# Fitting a minibinder to a methyltransferase

The target is a SAM-dependent methyltransferase from Pseudomonadota, possibly just one domain of the protein.

Target sequence: MSARNQQQINDWNGPVGDRWLTYNDWLDERTAAYGEVAFAAAAPRPGESVLDIGCGAGATSLALARAVGADGNVIGVDVSEPLIGRARERAQASGLPVEFHLADASAPLFAPHSFDLLFSRFGVMFFDDPVAAFTELRETLKPGGRIAFACWQEPAKNDWYVLPLNAIAGIVEQPSVDTSAPGPFAFSDPQRVERILTEAGFAQIELRAFEAPFYHGRGDTREAMAEDALQQVFRVGPIQRLLAAQSEDVRARAAQAIEEALEAIATDEGIAVNGATWVVTAINKRADIS

Starting binder, 89 residues: MDREAFEEYLDQIPGLSKSFRKIAYEAFEAFEEYVEENGEEEDLSLEEFAEKFMEQYLEEHGAEFIGNSSALATIFEALLYVAEVEEEQ

Computed backbone of the complex, before any changes:
């Protein structure tokens, strides 16, 4: 084992490594419903070869491997060596047809016509040049192969992002979002997604909206529900960062305003803070290359 | 701090994007500032400073990378590599 490999293993065994893995698991749980709809739209079949783009610690890659079975295969690609290491550990005892590569999926990594399916759970929104990246990826698809992925709809439809920002609009200056740059909302505009995929050579491009609670606030009273939801506001979205530079008085006023906005959407069953995604599917347009 | 070491770590990842490199360099600069602001009050190794910095960074930025959380893990590893290089000098 190289000295670098041993050092990375040792570093991830500390408290920061544990906290990071716990946070990653928290996000995976919260985004699972969106991924399941994308998975169903992808419809992986026994015997297929699949690329999982931005595979992280491998949960989706393992699910894909179960679906394609022993006669298929899955390759997961991610830029994080520690998460790839965890993915490999998870796969080790399984006997599933999966392997993992450290790389950025935007690079030309694979031979033409290698895959039946390209899949991604929020892993495609960060390409510097999405047309170039999807063109390279399309060339790795077999004729008639397909892509399926989940990405976020516009900020205004994602309560986990916009509800707390709207609540504090009179208190703290609002951030701007450039949806033409790499980032979580880069694929929020359906027309932009269609242009990118068309220019890359995909056809039959479909975007289906899927909305579901990203997290909940629970409790015996509307106030308790709002307090529970407020804690999660600070774990996701921009509020923690925006408030870090503010006085204690401004922070208290902001927290109160957010809590009131959360109470306003409470029902007898709790507070549901919505997430809104696109499930995108498309087919490799090129008919046949001998 | 040794920016060249930071770049050497990132260069080992095939195809790493320009936009990720920008984010990583911003985190590296924030780490340098964090160490400068706290270095005289605590008797910590550079590795221990990187660990504390990344706990704070994860709390402030983790959600901004929903769907790309591997970027944060990679930034952390690059900082640890810099700390290792600095201690060997």
């Amino acid at each position: 084992m190289s000295a670098r490999n041993q050092q990375q293993i040792n570093d991830w065994n500390g408290p920061v490594g544990d906290r990071w893995l716990t946070y990653n698991d928290w996000l995976d749980e919260r985004t699972a419903a969106y991924g399941e709809v994308a998975f169903a739209a992808a419809a992986p079949r026994p015997g297929e070869s699949v690329l999982d783009i931005g595979c992280g610690a491998g949960a989706t890659s393992l699910a894909l491997a179960r679906a394609v079975g022993a006669d298929g295969n899955v390759i997961g690609v991610d830029v994080s060596e520690p998460l790839i290491g965890r993915a490999r550990e998870r796969a080790q005892a399984s006997g599933l047809p999966v392997e993992f590569h450290l790389a950025d999926a935007s690079a030309p990594l694979f031979a033409p016509h290698s895959f039946d399916l390209l899949f991604s759970r929020f892993g495609v929104m960060f390409f510097d040049d999405p047309v170039a990246a999807f063109t390279e990826l399309r060339e790795t698809l077999k004729p008639g192969g397909r892509i399926a992925f989940a990405c976020w709809q516009e900020p205004a439809k994602n309560d986990w992002y916009v509800l707390p920002l709207n609540a504090i609009a009179g208190i703290v200056e609002q951030p701007s979002v450039d949806t033409s740059a790499p980032g979580p909302f880069a694929f929020s505009d359906p027309q932009r997604v269609e242009r990118i995929l068309t220019e890359a050579g995909f056809a039959q491009i479909e975007l289906r909206a899927f909305e579901a609670p990203f997290y909940h606030g629970r409790g015996d009273t509307r106030e308790a529900m709002a307090e529970d939801a407020l804690q999660q506001v600070f774990r996701v979205g921009p509020i923690q960062r925006l408030l870090a530079a503010q006085s204690e008085d401004v922070r208290a006023r902001a927290a109160q305003a957010i809590e009131e906005a959360l109470e306003a959407i409470a029902t007898d069953e709790g507070i549901a803070v919505n997430g809104a995604t696109w499930v995108v599917t498309a087919i490799n347009k090129r008919a046949d290359i001998s | 701090m040794d920016r060249e070491a930071f770049e050497e770590y990132l260069d080992q990842i095939p195809g790493l994007s320009k936009s990720f490199r920008k984010i990583a360099y911003e985190a590296f600069e924030a780490f340098e500032e964090y160490v400068e602001e706290n270095g005289e009050e605590e008797d910590l190794s550079l590795e221990e400073f990187a660990e504390k910095f990344m706990e704070q960074y994860l709390e402030e930025h983790g959600a901004e990378f929903i769907g790309n959380s591997s970027a944060l893990a990679t930034i952390f590893e690059a900082l640890l590599y810099v700390a290792e290089v600095e201690e060997e000098q």

The site spans target helices bearing W20 and R241, loops around V79 and D128, and strand residues such as W152. Every structure and outcome here comes from computer prediction, with nothing measured at the bench.

Each mutant is compared with the reference, the best design so far. Mutated positions always belong to the binder, and their contact partners to the target.

## Contacts across the site

Problem: Binder E64, in helix 3, forms a salt bridge with target R241. What does E to N at position 64 do?

Solution: The mutant ranks worse, and the starting design remains the reference. No reliable bound structure emerges, but shorter, neutral asparagine cannot form a salt bridge, which may explain the loss.

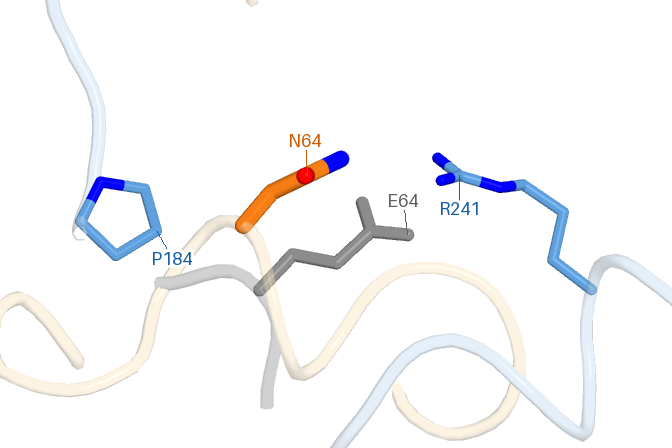
E to N at position 64 near target P184 and R241, with the old side chain gray, the new one orange and target residues blue. Only one of the repeated predictions is pictured each time, with dashes for its possible hydrogen bonds; the text goes by what most predictions agree on, which may be fewer bonds.

Problem: Binder I13 sits in a loop against target V79 and A103. How does I to M at position 13 fare?

Solution: It scores below the reference and is dropped. Its placement is uncertain; perhaps compact, branched isoleucine fits these small nonpolar residues better than flexible methionine.

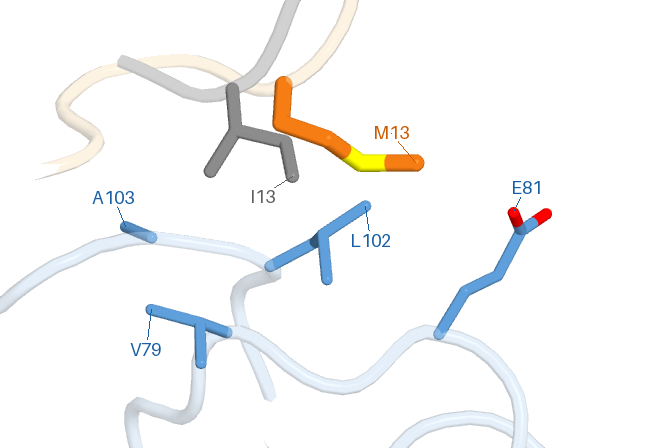
I to M at position 13, with target V79, E81, L102 and A103.

Problem: In helix 3, L58 rests against target W20 and Y23, while E59 forms a salt bridge with R19. What follows from L to Q at position 58 together with E to D at position 59?

Solution: The pair is predicted to diminish binding and is discarded. The model cannot dock it convincingly. Glutamine may be too polar for the aromatic rings, or aspartate too short, and the effects cannot be separated.

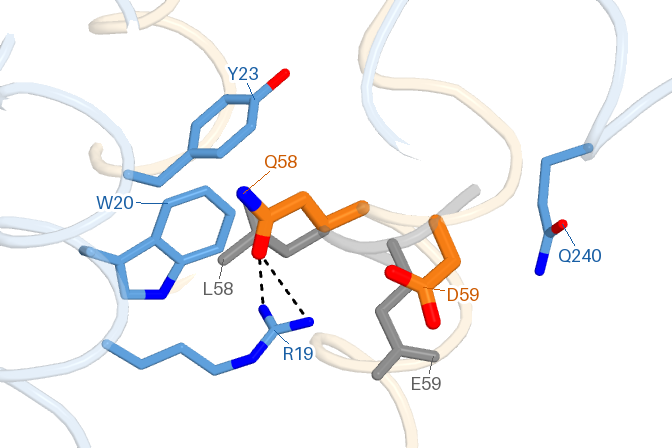
L to Q at position 58 and E to D at position 59, with target R19, W20, Y23 and Q240.

Problem: Loop residue L16 touches target V79, and F76 in helix 4 touches target V16. What about L to K at position 16 with F to V at position 76?

Solution: A weaker binder is expected, so neither is kept. The geometry is unresolved. Either a charge beside a valine or the loss of a large ring could spoil nonpolar contact.

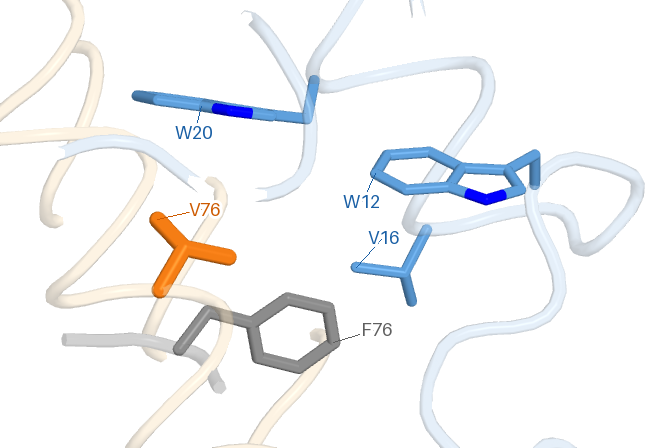
F to V at position 76, with target W12, V16 and W20.

Problem: S69, in helix 4, hydrogen-bonds to target N24. How does S to R at position 69 compare?

Solution: It ranks worse and is set aside. With no dependable structure, we can only suspect that long, charged arginine is hard to accommodate here.

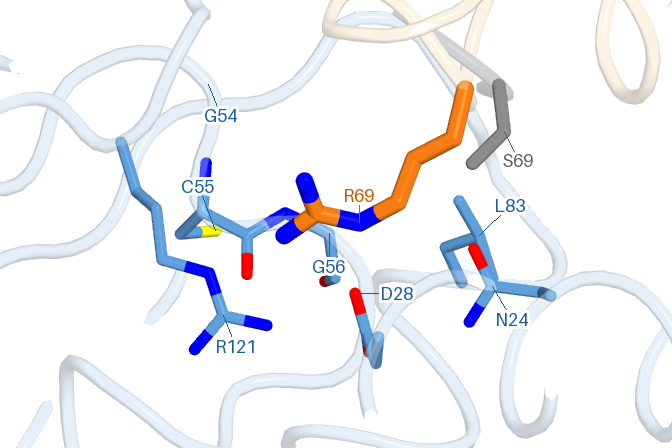
S to R at position 69, with target residues including N24, D28, L83 and R121.

## The loop between helices 3 and 4

Problem: Binder I66 nestles among target W152, W160, F214 and V236. What is the effect of I to T at position 66?

Solution: This mutation is expected to reduce affinity, and the reference stands. The binding mode is unclear, but a smaller side chain bearing a hydroxyl probably suits this aromatic pocket poorly.

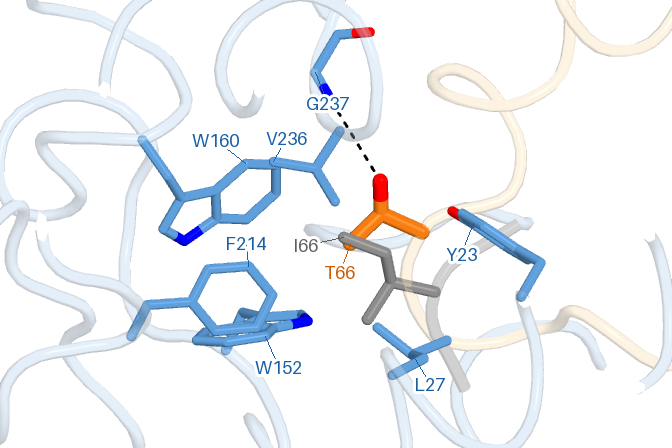
I to T at position 66, with target residues including W152, W160, F214 and V236.

Problem: With isoleucine still in that pocket, what does I to M at position 66 do?

Solution: The mutant scores above the reference and replaces it. M66 keeps the same partners and also reaches target L27, although binder S17 loses a backbone hydrogen bond to D104. A longer, pliable nonpolar chain plausibly fills the pocket better.

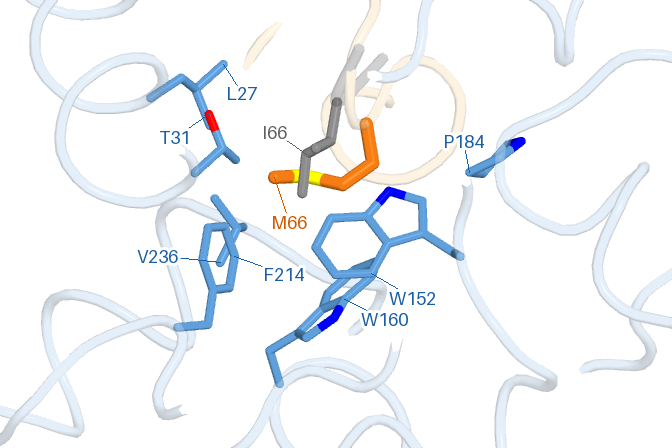
I to M at position 66, with target residues including L27, W152, W160, F214 and V236.

## The loop before helix 2

Problem: Binder L16 lies against target V79. What happens with L to Y at position 16 alone?

Solution: Binding is predicted to diminish, so leucine stays. No trustworthy complex is available to inspect. Tyrosine, like the earlier lysine, is longer and more polar than leucine, and may match the valine less well.

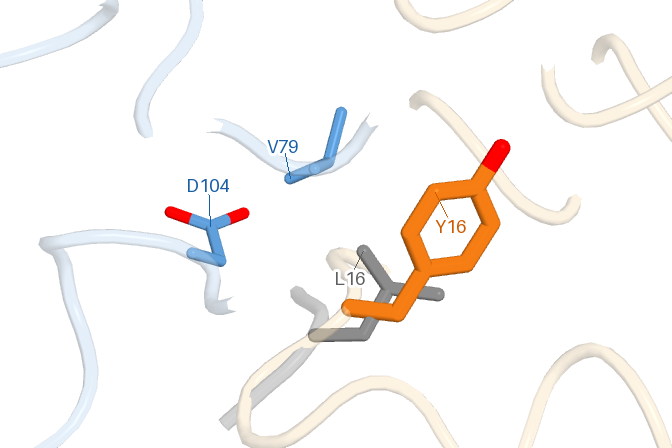
L to Y at position 16, with target V79 and D104.

Problem: In the current reference, I13 touches target V79, L102 and A103. How does I to D at position 13 rank?

Solution: It ranks far worse and is rejected. The model finds no convincing placement. Burying a carboxylate against nonpolar residues is probably costly, especially with target D104 nearby.

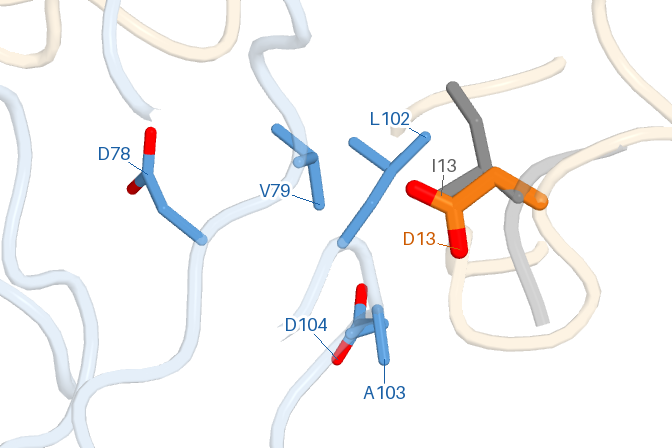
I to D at position 13, laid onto the earlier design's pose, with target D78, V79, L102, A103 and D104.

Problem: Loop residue S17 only grazes target D104, F126 and D128, while E55 in helix 3 leans on R19 and forms a salt bridge with it. What comes of S to N at position 17 plus E to D at position 55?

Solution: This mutant is expected to be a far stronger binder and becomes the reference. N17 hydrogen-bonds to D104 through both backbone and side chain, bonds to the F126 backbone, and touches D128. D55 retains the salt bridge.

Elsewhere, binder M66 gains a backbone hydrogen bond to W152 but leaves L27, and a like-charge approach between binder E47 and target D11 disappears. Asparagine's polar network is an attractive explanation, but neither mutation is tested alone.

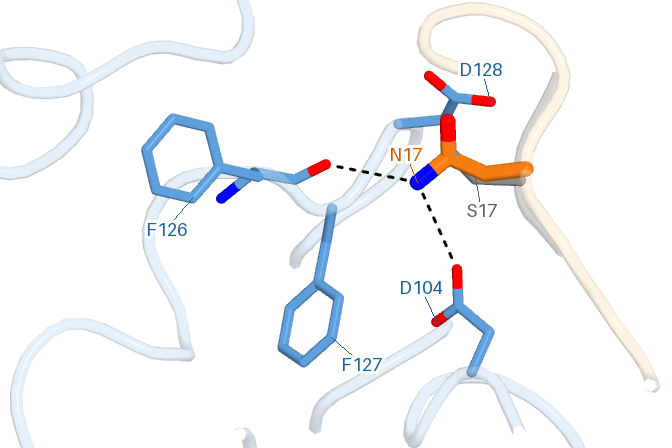
S to N at position 17, with target D104, F126, F127 and D128.

## The faces of helices 3 and 4

Problem: Binder E59 now touches target R235 and Q240, and E60 touches Q240 and R241. What results from E to K at position 59 and E to K at position 60?

Solution: The pair scores below the reference and is not kept. K59 retains only Q240, K60 only R241, and binder H61 loses its hydrogen bond to R241. Repulsion from the arginines is a likely cause, though each lysine's share is unknown.

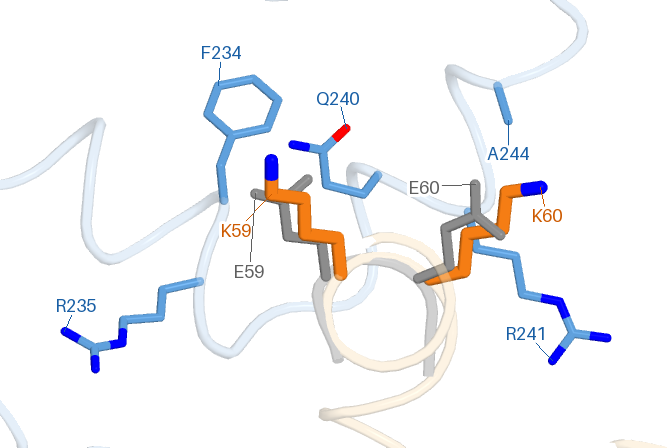
E to K at positions 59 and 60, with target F234, R235, Q240, R241 and A244.

Problem: In this reference, L58 contacts target Y23. What does L to F at position 58 bring?

Solution: It is predicted to diminish binding greatly, so leucine remains. F58 touches R19, W20 and Y23, yet binder A63 leaves P238 and M66 loses its backbone bond to W152. The rigid ring may shift the binder, but the contacts alone do not explain so large a drop.

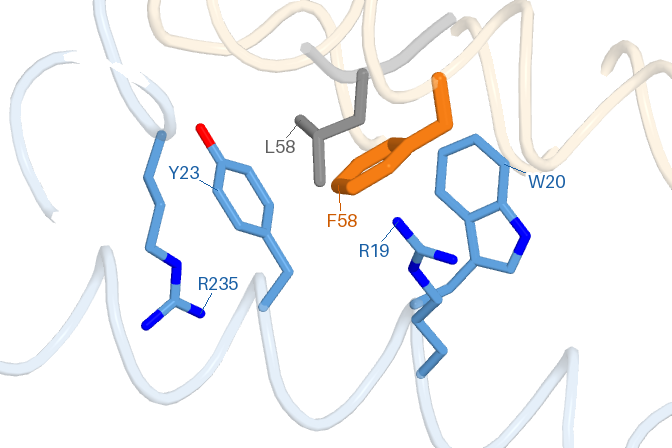
L to F at position 58, with target R19, W20, Y23 and R235.

Problem: A73, in helix 4, faces target W20 and L83. How does A to I at position 73 fare?

Solution: The mutation is expected to enhance affinity and joins the reference. I73 keeps both partners and adds P82, while binder N68 loses contact with F126. Isoleucine probably fills nonpolar space that alanine leaves empty.

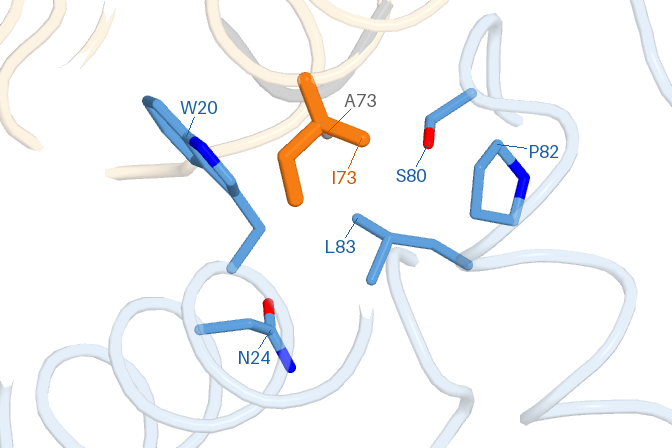
A to I at position 73, with target W20, N24, S80, P82 and L83.

Problem: S69 now touches target Y23 and hydrogen-bonds to N24. What about S to P at position 69?

Solution: The mutant ranks about level, and the reference is unchanged. P69 gives up N24 and lies against Y23 and L27. Nonpolar contact may offset the lost bond; taken with arginine's result, this suggests that compactness matters more.

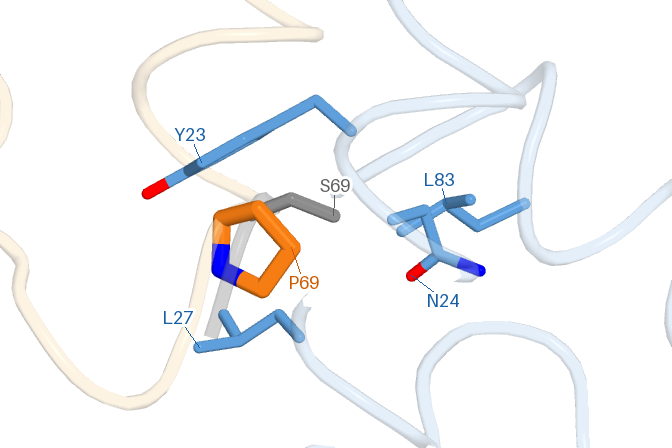
S to P at position 69, with target Y23, N24, L27 and L83.

Problem: E59 now hydrogen-bonds to target Q240. What is the effect of E to L at position 59?

Solution: Predicted binding is essentially unchanged, so glutamate stays. L59 trades the hydrogen bond for contact with target I9, W12 and R235 while still touching Q240. Negative charge therefore seems dispensable here.

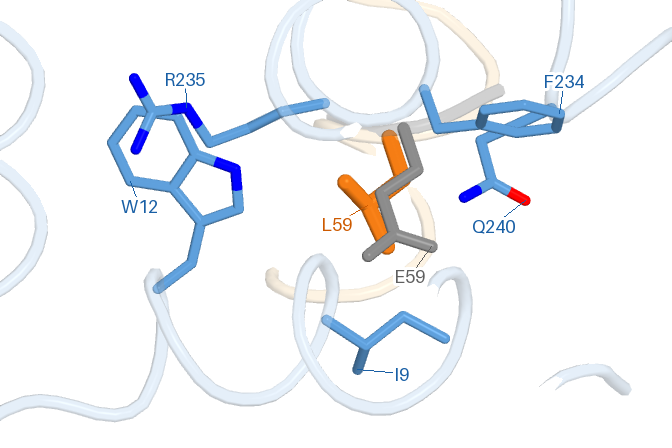
E to L at position 59, with target I9, W12, F234, R235 and Q240.

## The whole interface

The best design carries S to N at position 17, E to D at position 55, I to M at position 66 and A to I at position 73. It ranks far better than the start, and its interface is predicted with confidence.

Final binder: MDREAFEEYLDQIPGLNKSFRKIAYEAFEAFEEYVEENGEEEDLSLEEFAEKFMDQYLEEHGAEFMGNSSALITIFEALLYVAEVEEEQ

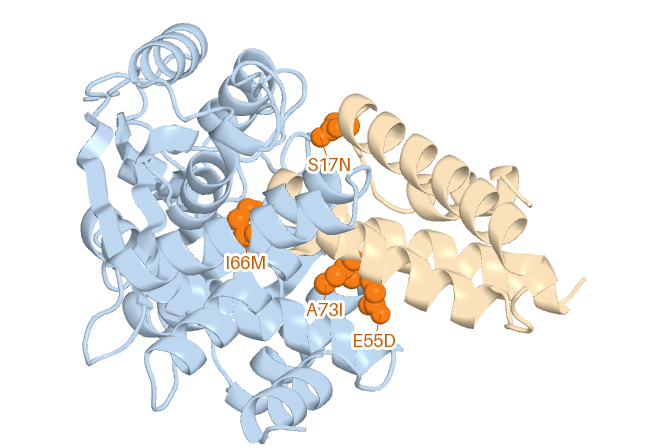
The final complex, with the target pale blue, the binder pale orange and side chains that differ from the start as orange spheres.

The predictions favor well-fitted nonpolar side chains: methionine at binder position 66 in the pocket of target W152, W160, F214 and V236, and isoleucine at 73 against W20, P82 and L83. They also favor keeping binder I13 and L16 beside target V79, and L58 beside W20 and Y23.

Among polar contacts, they favor binder E64 opposite target R241 and, as a pair, N17 by D104 and F126 with D55 by R19. Binder position 69 accepts compact serine or proline, and 59 accepts glutamate or leucine.

The predictions argue against aspartate at 13, threonine at 66, arginine at 69 and paired lysines at 59 and 60. Longer or bulkier hydrophobic residues also need care: methionine at 13, tyrosine at 16 and especially phenylalanine at 58 all lower predicted binding.